The target is a Roadblock/LC7 domain-containing protein from Actinomycetes.

Target sequence: MREAVLAELRKLRGEVVGVTDAAVASVDGMLVAADTDEVRPDVLAALAAAALGLGRSTGEEVGMGELREVVTRCQRGHIVVYAVRKKGLLVVLGDEGLDIGNLHLQSRPAVERLGDILAAG

The starting design is a 70-residue minibinder: VKIELKFKNVSPSIQEDVRNIARGGLKYIEQNGLDADQARKEAPQYRALRALASTIKSMGGSLEVIVEDN

The two are predicted to dock like this:
């Protein structure tokens, strides 16, 4: 399970220009696997889970249905947290050159495969 | 180690999100054999709970996170 998740992270990082780091965690903030360089993946996982939870609660409050992702745009890059089924998440870090639209396009099948991997595990 | 959560003026949905993170924190603490002092310094979920507490405060509510040895 962990190795299959890591393979998906490496594939996504290789397919999408501008992705610098990626990790998968459960919504309780526990890290599953990470492909990261200069970040602490366990801290990233916990903070991503918090961000996802707030996004999910906001969407529910305003009646917009199920959360797909939370996008945080920073001075020097992007942080994107995707919901992976009910209990998982994928967090992706990208530099300023990251094309968010392309990331969403490439991430859809990755999120689906990750959902299958986490359910099997 | 135990984690206690005290809420004021927090929606049930946000409370459940906070409880999920706290449960993850307890798993992390158990897996790494941390005591309460170490948990507050080392458990990533505690840092996430502190960030949520700050956000909740900005919204007019409160969240107090208490980490204690058994």

The target's site is a largely nonpolar helical surface made of V43, A46, L47, A49, A50, G53 and L54. Target R40 and D42 lie at one end, R56, S57 and E60 at the other, and a loop from V27 to M30 runs alongside. The binder meets it with helices 1 and 3.

All structures and outcomes here are computed predictions, with no binding measured. Each mutant is made from, and compared with, the baseline, meaning the best design so far. Substitutions are always in the binder.

## Mutant 1: Q45M

Q45M replaces a helix 3 glutamine that hydrogen-bonds to the backbone of target G29. With it in place, predicted binding falls sharply. The methionine rests against target G29 and M30 but cannot donate a hydrogen bond, which suggests that nonpolar contact is a poor exchange here.

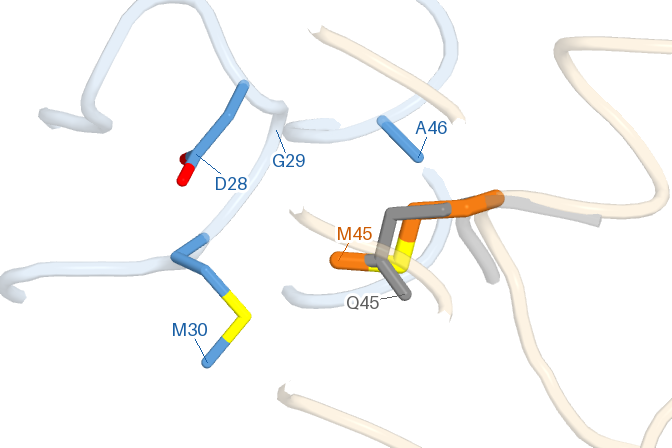
Q45M near target D28, G29, M30 and A46, with the old side chain gray, the new one orange and target residues blue. Each close-up shows one of several predicted models, with close polar atoms joined by dashes; the description keeps to bonds found in a majority of the models.

## Mutant 2: I21V

I21V shortens a helix 1 side chain that sits against target A49. The mutant's modelled affinity is much lower than the baseline's. Valine only grazes target V27 and D28, and probably lacks the reach to fill the space beside the target helix.

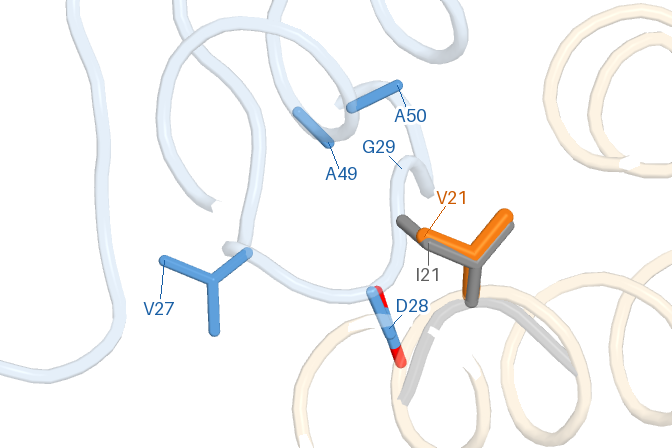
I21V with target V27, D28, G29, A49 and A50.

## Mutant 3: G24L

G24L adds a side chain where helix 1 just brushes target D28 and M30. Predicted binding is severely impaired. No reliable bound arrangement emerges, perhaps because the helix passes too close to the target loop to admit a leucine.

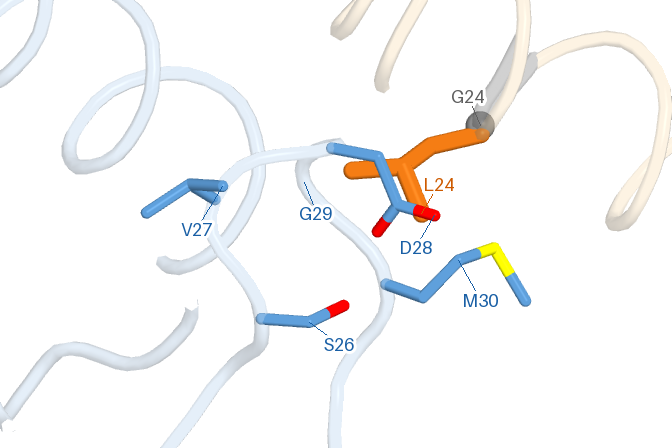
G24L laid onto the baseline's pose, beside target S26 through M30.

## Mutant 4: I21L+R50K

I21L reshapes the side chain touching target A49, while R50K changes a helix 3 residue with no lasting target contact. With both in place, computed binding stays about level, and the baseline is kept. Leucine meets target A50, and the lysine finds no steady partner. Position 21 seems to accept another aliphatic residue of the same size.

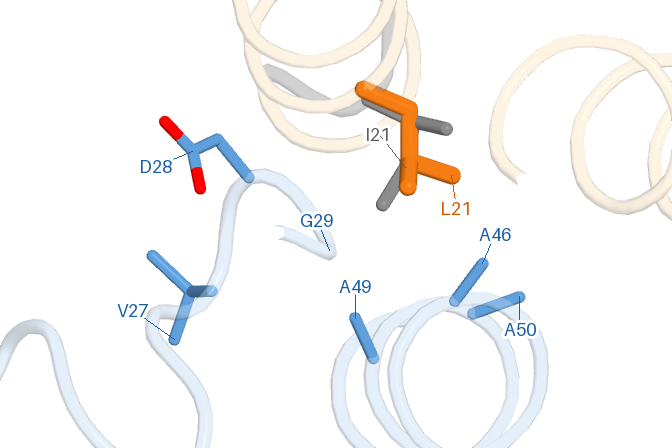
I21L among target V27, D28, G29, A46, A49 and A50.

## Mutant 5: Q45E+L52R

Q45E alters the hydrogen-bond partner of target G29, and L52R replaces a helix 3 leucine lying on target A50 and L54. Expected affinity is far below the baseline's. The binder cannot be placed with confidence, and either substitution could be responsible: glutamate loses the amide donor, while arginine brings charge to a nonpolar patch.

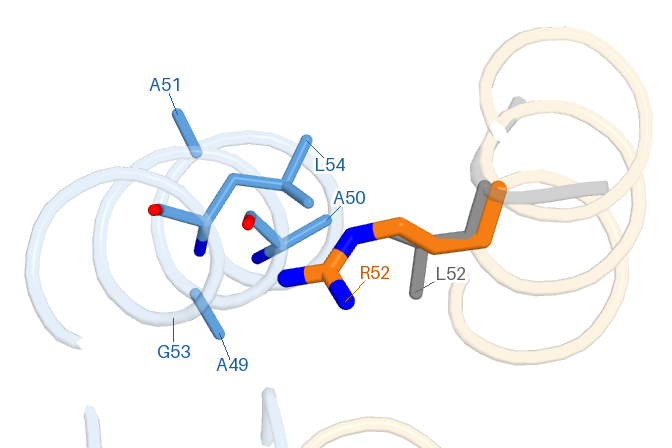
L52R laid onto the baseline's pose, near target A49, A50, A51, G53 and L54.

## Mutant 6: S13G+A48R

S13G removes a helix 1 hydroxyl that hydrogen-bonds to target S57 and E60; A48R enlarges a helix 3 alanine nestled against target A46 and L47. Modelled binding is greatly impaired. The complex has no dependable geometry, and lost hydrogen bonds or crowding by arginine could each account for that.

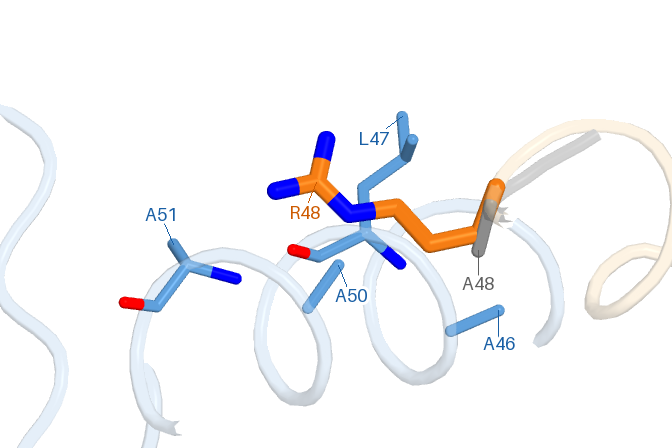
A48R superimposed on the baseline's pose, with target A46, L47, A50 and A51.

## Mutant 7: R47E+L52M

R47E reverses the charge of a helix 3 arginine that touches target V43 and sits near the similarly positive target R40. L52M changes the residue covering target A50 and L54. With the pair in place, predicted binding rises, and this mutant becomes the baseline.

Binder E47 forms a salt bridge with target R40, methionine keeps both of leucine's partners, and binder I14 gains contact with target L54. Turning repulsion into attraction is a plausible cause, though the two substitutions are not tested apart.

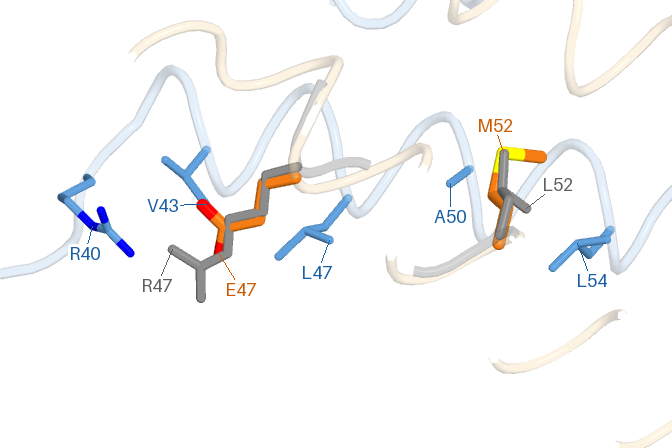
R47E+L52M with target R40, V43, L47, A50 and L54.

## Mutant 8: D17Q+S54D

D17Q replaces a helix 1 aspartate that lies over target G53 and hydrogen-bonds to target S57. S54D changes a helix 3 serine without a steady target partner. Computed affinity is higher than the baseline's, so both substitutions carry forward.

Glutamine stays on target G53 without the hydrogen bond, and the new aspartate makes no stable contact. Binder I14 loses its contact with target L54, as does binder I21 with target A50. These contacts do not explain the gain.

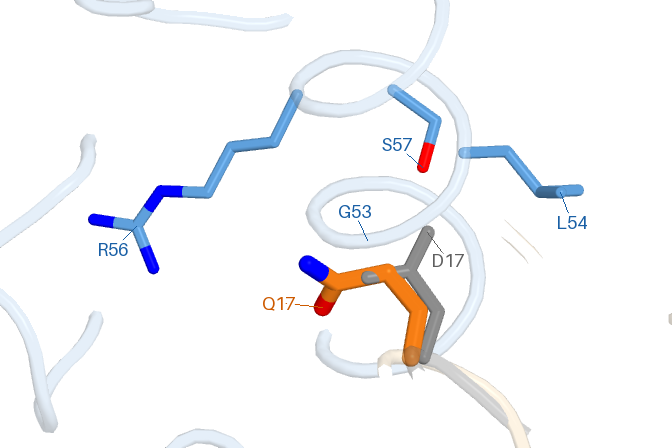
D17Q beside target G53, L54, R56 and S57.

## Mutant 9: N20Y

N20Y puts an aromatic ring on helix 1, where asparagine skims target V27 and D28. Binding is predicted to be impaired. Tyrosine makes the same marginal contacts, so the cause is unclear; its bulk may be awkward beside the loop.

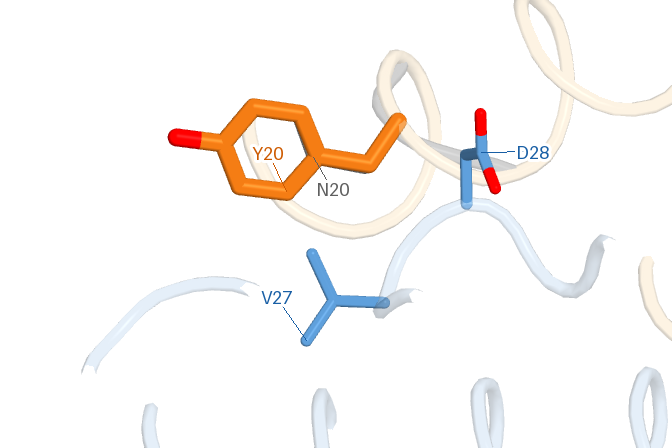
N20Y next to target V27 and D28.

## Mutant 10: Q17N

Q17N shortens the amide side chain resting on target G53. With this substitution, modelled binding falls. Asparagine keeps that contact and adds hydrogen bonds to target S57 and the G53 backbone, while a backbone hydrogen bond between binder S13 and target S57 disappears. The shorter residue may make its bonds at the expense of the neighbouring fit.

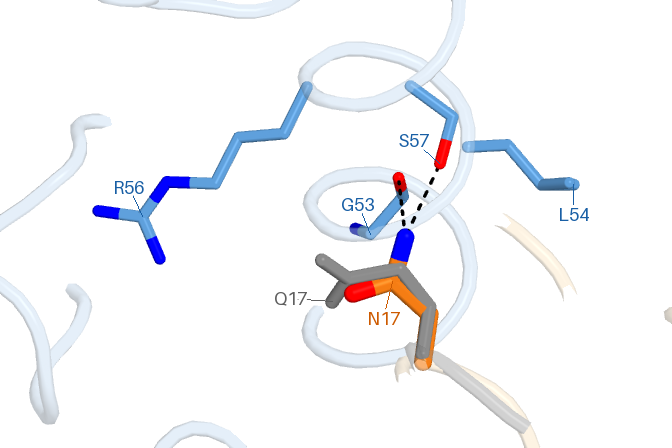
Q17N with target G53, L54, R56 and S57.

## Mutant 11: S13E

S13E replaces the serine that hydrogen-bonds to target S57 and E60. Predicted affinity is much lower than the baseline's. Glutamate lies against target S57 and retains the backbone hydrogen bond, but both side-chain bonds are gone. Its negative charge near target E60 probably adds to the cost.

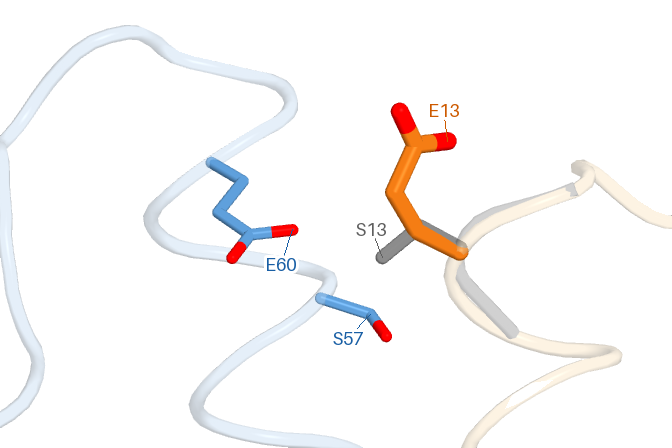
S13E beside target S57 and E60.

## Mutant 12: Q15E+M52L

Q15E changes a helix 1 residue with no persistent target contact, and M52L restores leucine over target A50 and L54. Computed binding is heavily impaired. Leucine touches the same two residues and glutamate finds no partner, leaving the drop unexplained. Methionine may fit better, but the added charge could also be responsible.

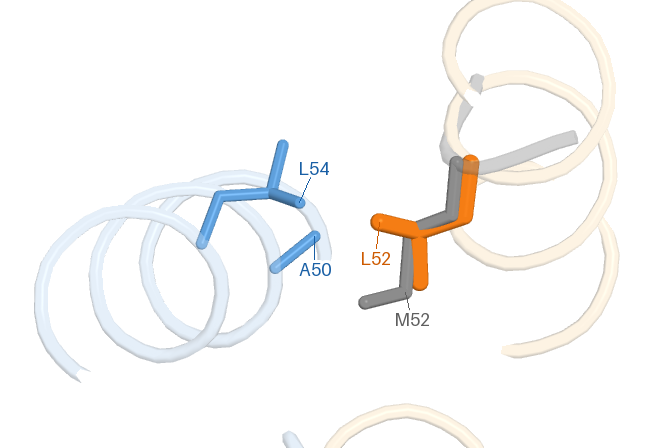
M52L against target A50 and L54.

## Mutant 13: Y28W+P44N

Y28W enlarges a helix 1 tyrosine that leans on target M30 and hydrogen-bonds to target D42. P44N replaces a helix 3 proline touching target D42 and V43. With both present, predicted binding falls steeply. The new residues keep the same neighbours, but the hydrogen bond is lost. The larger ring or the loss of proline's rigidity may disturb the fit.

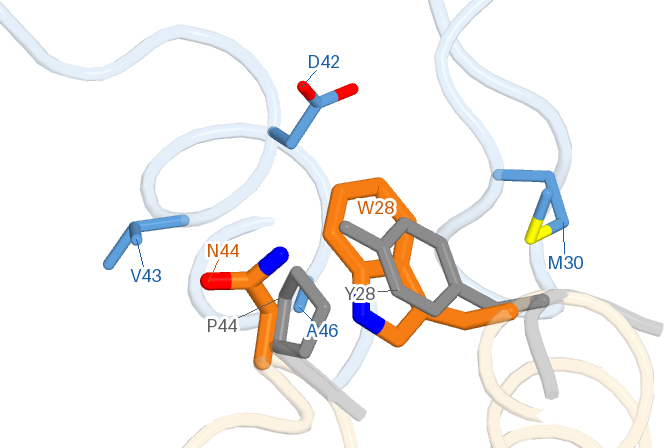
Y28W+P44N with target M30, D42, V43 and A46.

## Mutant 14: M52I+T55K

M52I puts a branched residue where methionine spans target A50 and L54, and T55K replaces a helix 3 threonine that also meets target L54. Modelled affinity is far lower than the baseline's. Isoleucine reaches only target A50, and lysine hardly meets L54. Uncovering that leucine is a likely cost, to which both substitutions may contribute.

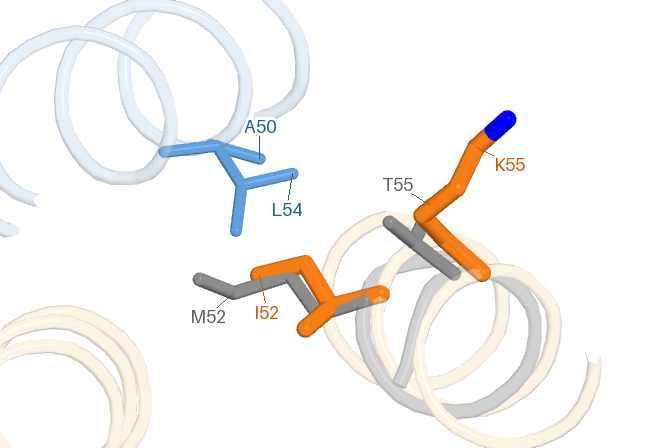
M52I+T55K near target A50 and L54.

## Mutant 15: T55E

T55E makes the threonine on target L54 longer and acidic. Predicted binding is improved, and the substitution joins the baseline. Glutamate maintains the contact, presumably through its methylene groups. The salt bridge from binder E47 to target R40, which had lapsed, reappears, so the gain may reflect a better seating of helix 3.

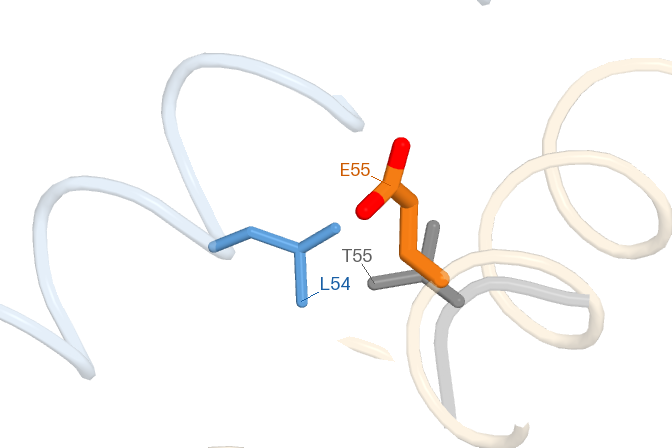
T55E beside target L54.

## Mutant 16: S13D+A48Q

S13D exchanges the serine bonded to target S57 and E60 for an acid, while A48Q lengthens the alanine against target A46 and L47. With these in place, computed binding drops sharply. No trustworthy placement is found. Repulsion from target E60 and crowding at binder position 48 are both plausible, consistent with earlier mutants at these positions.

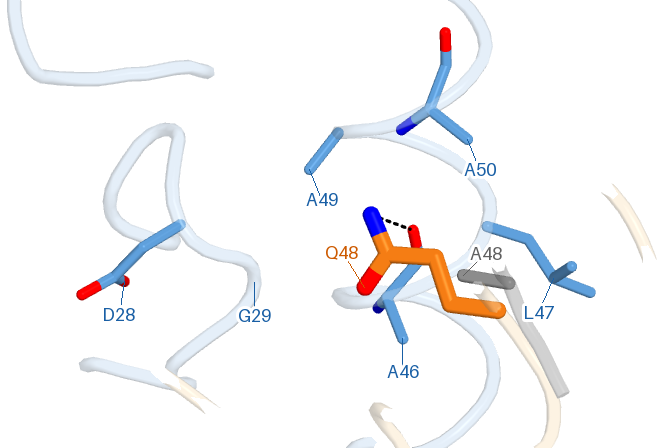
A48Q laid onto the baseline's pose, among target D28, G29, A46, L47, A49 and A50.

## Mutant 17: Y28F

Y28F removes the hydroxyl bonded to target D42 from the ring that rests on target M30. Expected affinity is about the same, and the baseline keeps tyrosine. Phenylalanine still covers target M30, suggesting that the hydrogen bond adds little and that its loss alone does not explain mutant 13.

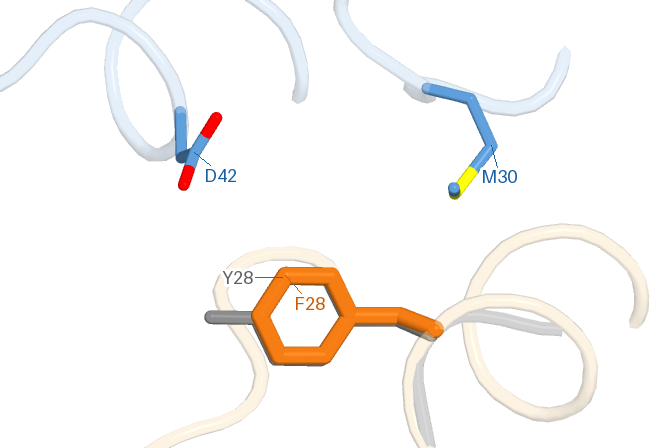
Y28F with target M30 and D42.

## Mutant 18: I21Y

I21Y introduces a large ring where isoleucine now touches target D28 and A49. Modelled binding is severely impaired. The binder's position becomes uncertain, probably because tyrosine is too big for the space between the target's loop and helix.

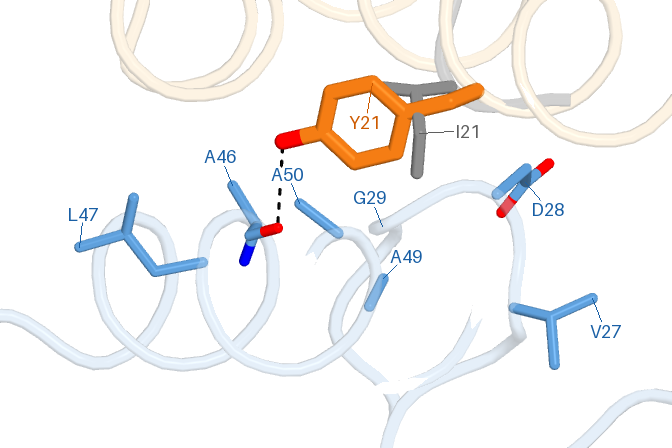
I21Y superimposed on the baseline's pose, near target V27, D28, G29, A46, L47, A49 and A50.

## Mutant 19: N20S

N20S shrinks the asparagine that lightly brushes target V27 and D28. With serine in place, predicted binding stays roughly level, and the baseline is unchanged. The contacts remain faint, as might be expected of a peripheral position where a small polar residue suffices.

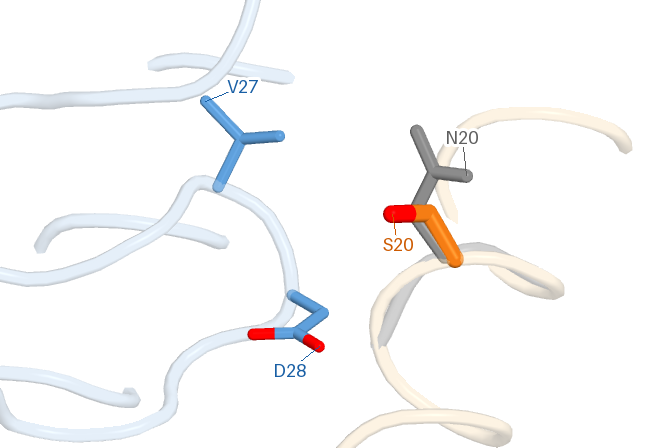
N20S next to target V27 and D28.

## The resulting design

The best design is mutant 15, which carries D17Q+R47E+L52M+S54D+T55E relative to the start. Its predicted binding is far better than the starting design's, and its interface is modelled with confidence.

Final sequence: VKIELKFKNVSPSIQEQVRNIARGGLKYIEQNGLDADQARKEAPQYEALRAMADEIKSMGGSLEVIVEDN

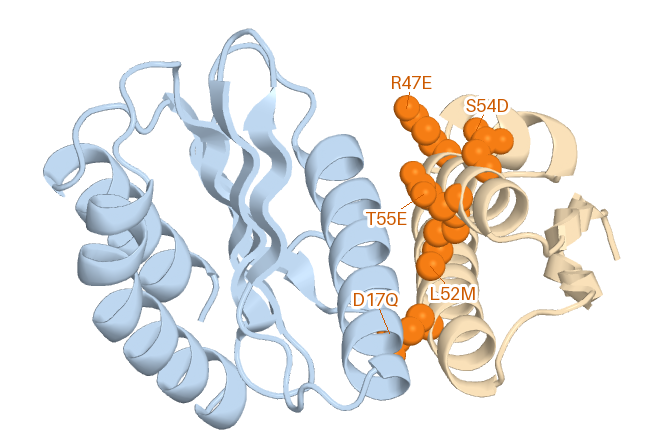
The whole final complex, with the target pale blue, the binder pale orange and side chains that differ from the start as orange spheres.

## What this target wants from a binder

At the centre, the predictions favor nonpolar side chains closely matched to the available space. Binder position 21 suits isoleucine and appears to tolerate leucine, whereas valine and tyrosine fare badly. Glycine is preferred to leucine at 24. Binder A48 sits on target A46 and L47, and binder M52 on target A50 and L54. Both are worth retaining, as is binder P44, although the evidence for all three comes from paired substitutions.

Around that centre, they favor serine at 13 for target S57 and E60, glutamine at 45 for the target G29 backbone, and glutamine over asparagine at 17, despite its making fewer hydrogen bonds. Either tyrosine or phenylalanine at 28 can cover target M30. The favored charges are glutamate at 47, facing target R40, and glutamate at 55, on target L54; only the latter is tested alone. Binder K27 forms a salt bridge with target D28 but is never varied.

The predictions argue against acids at 13, methionine at 45 and tyrosine at 20. Less directly, they also disfavor bulk at 48, arginine at 52 and substitutions that draw helix 3 side chains away from target L54.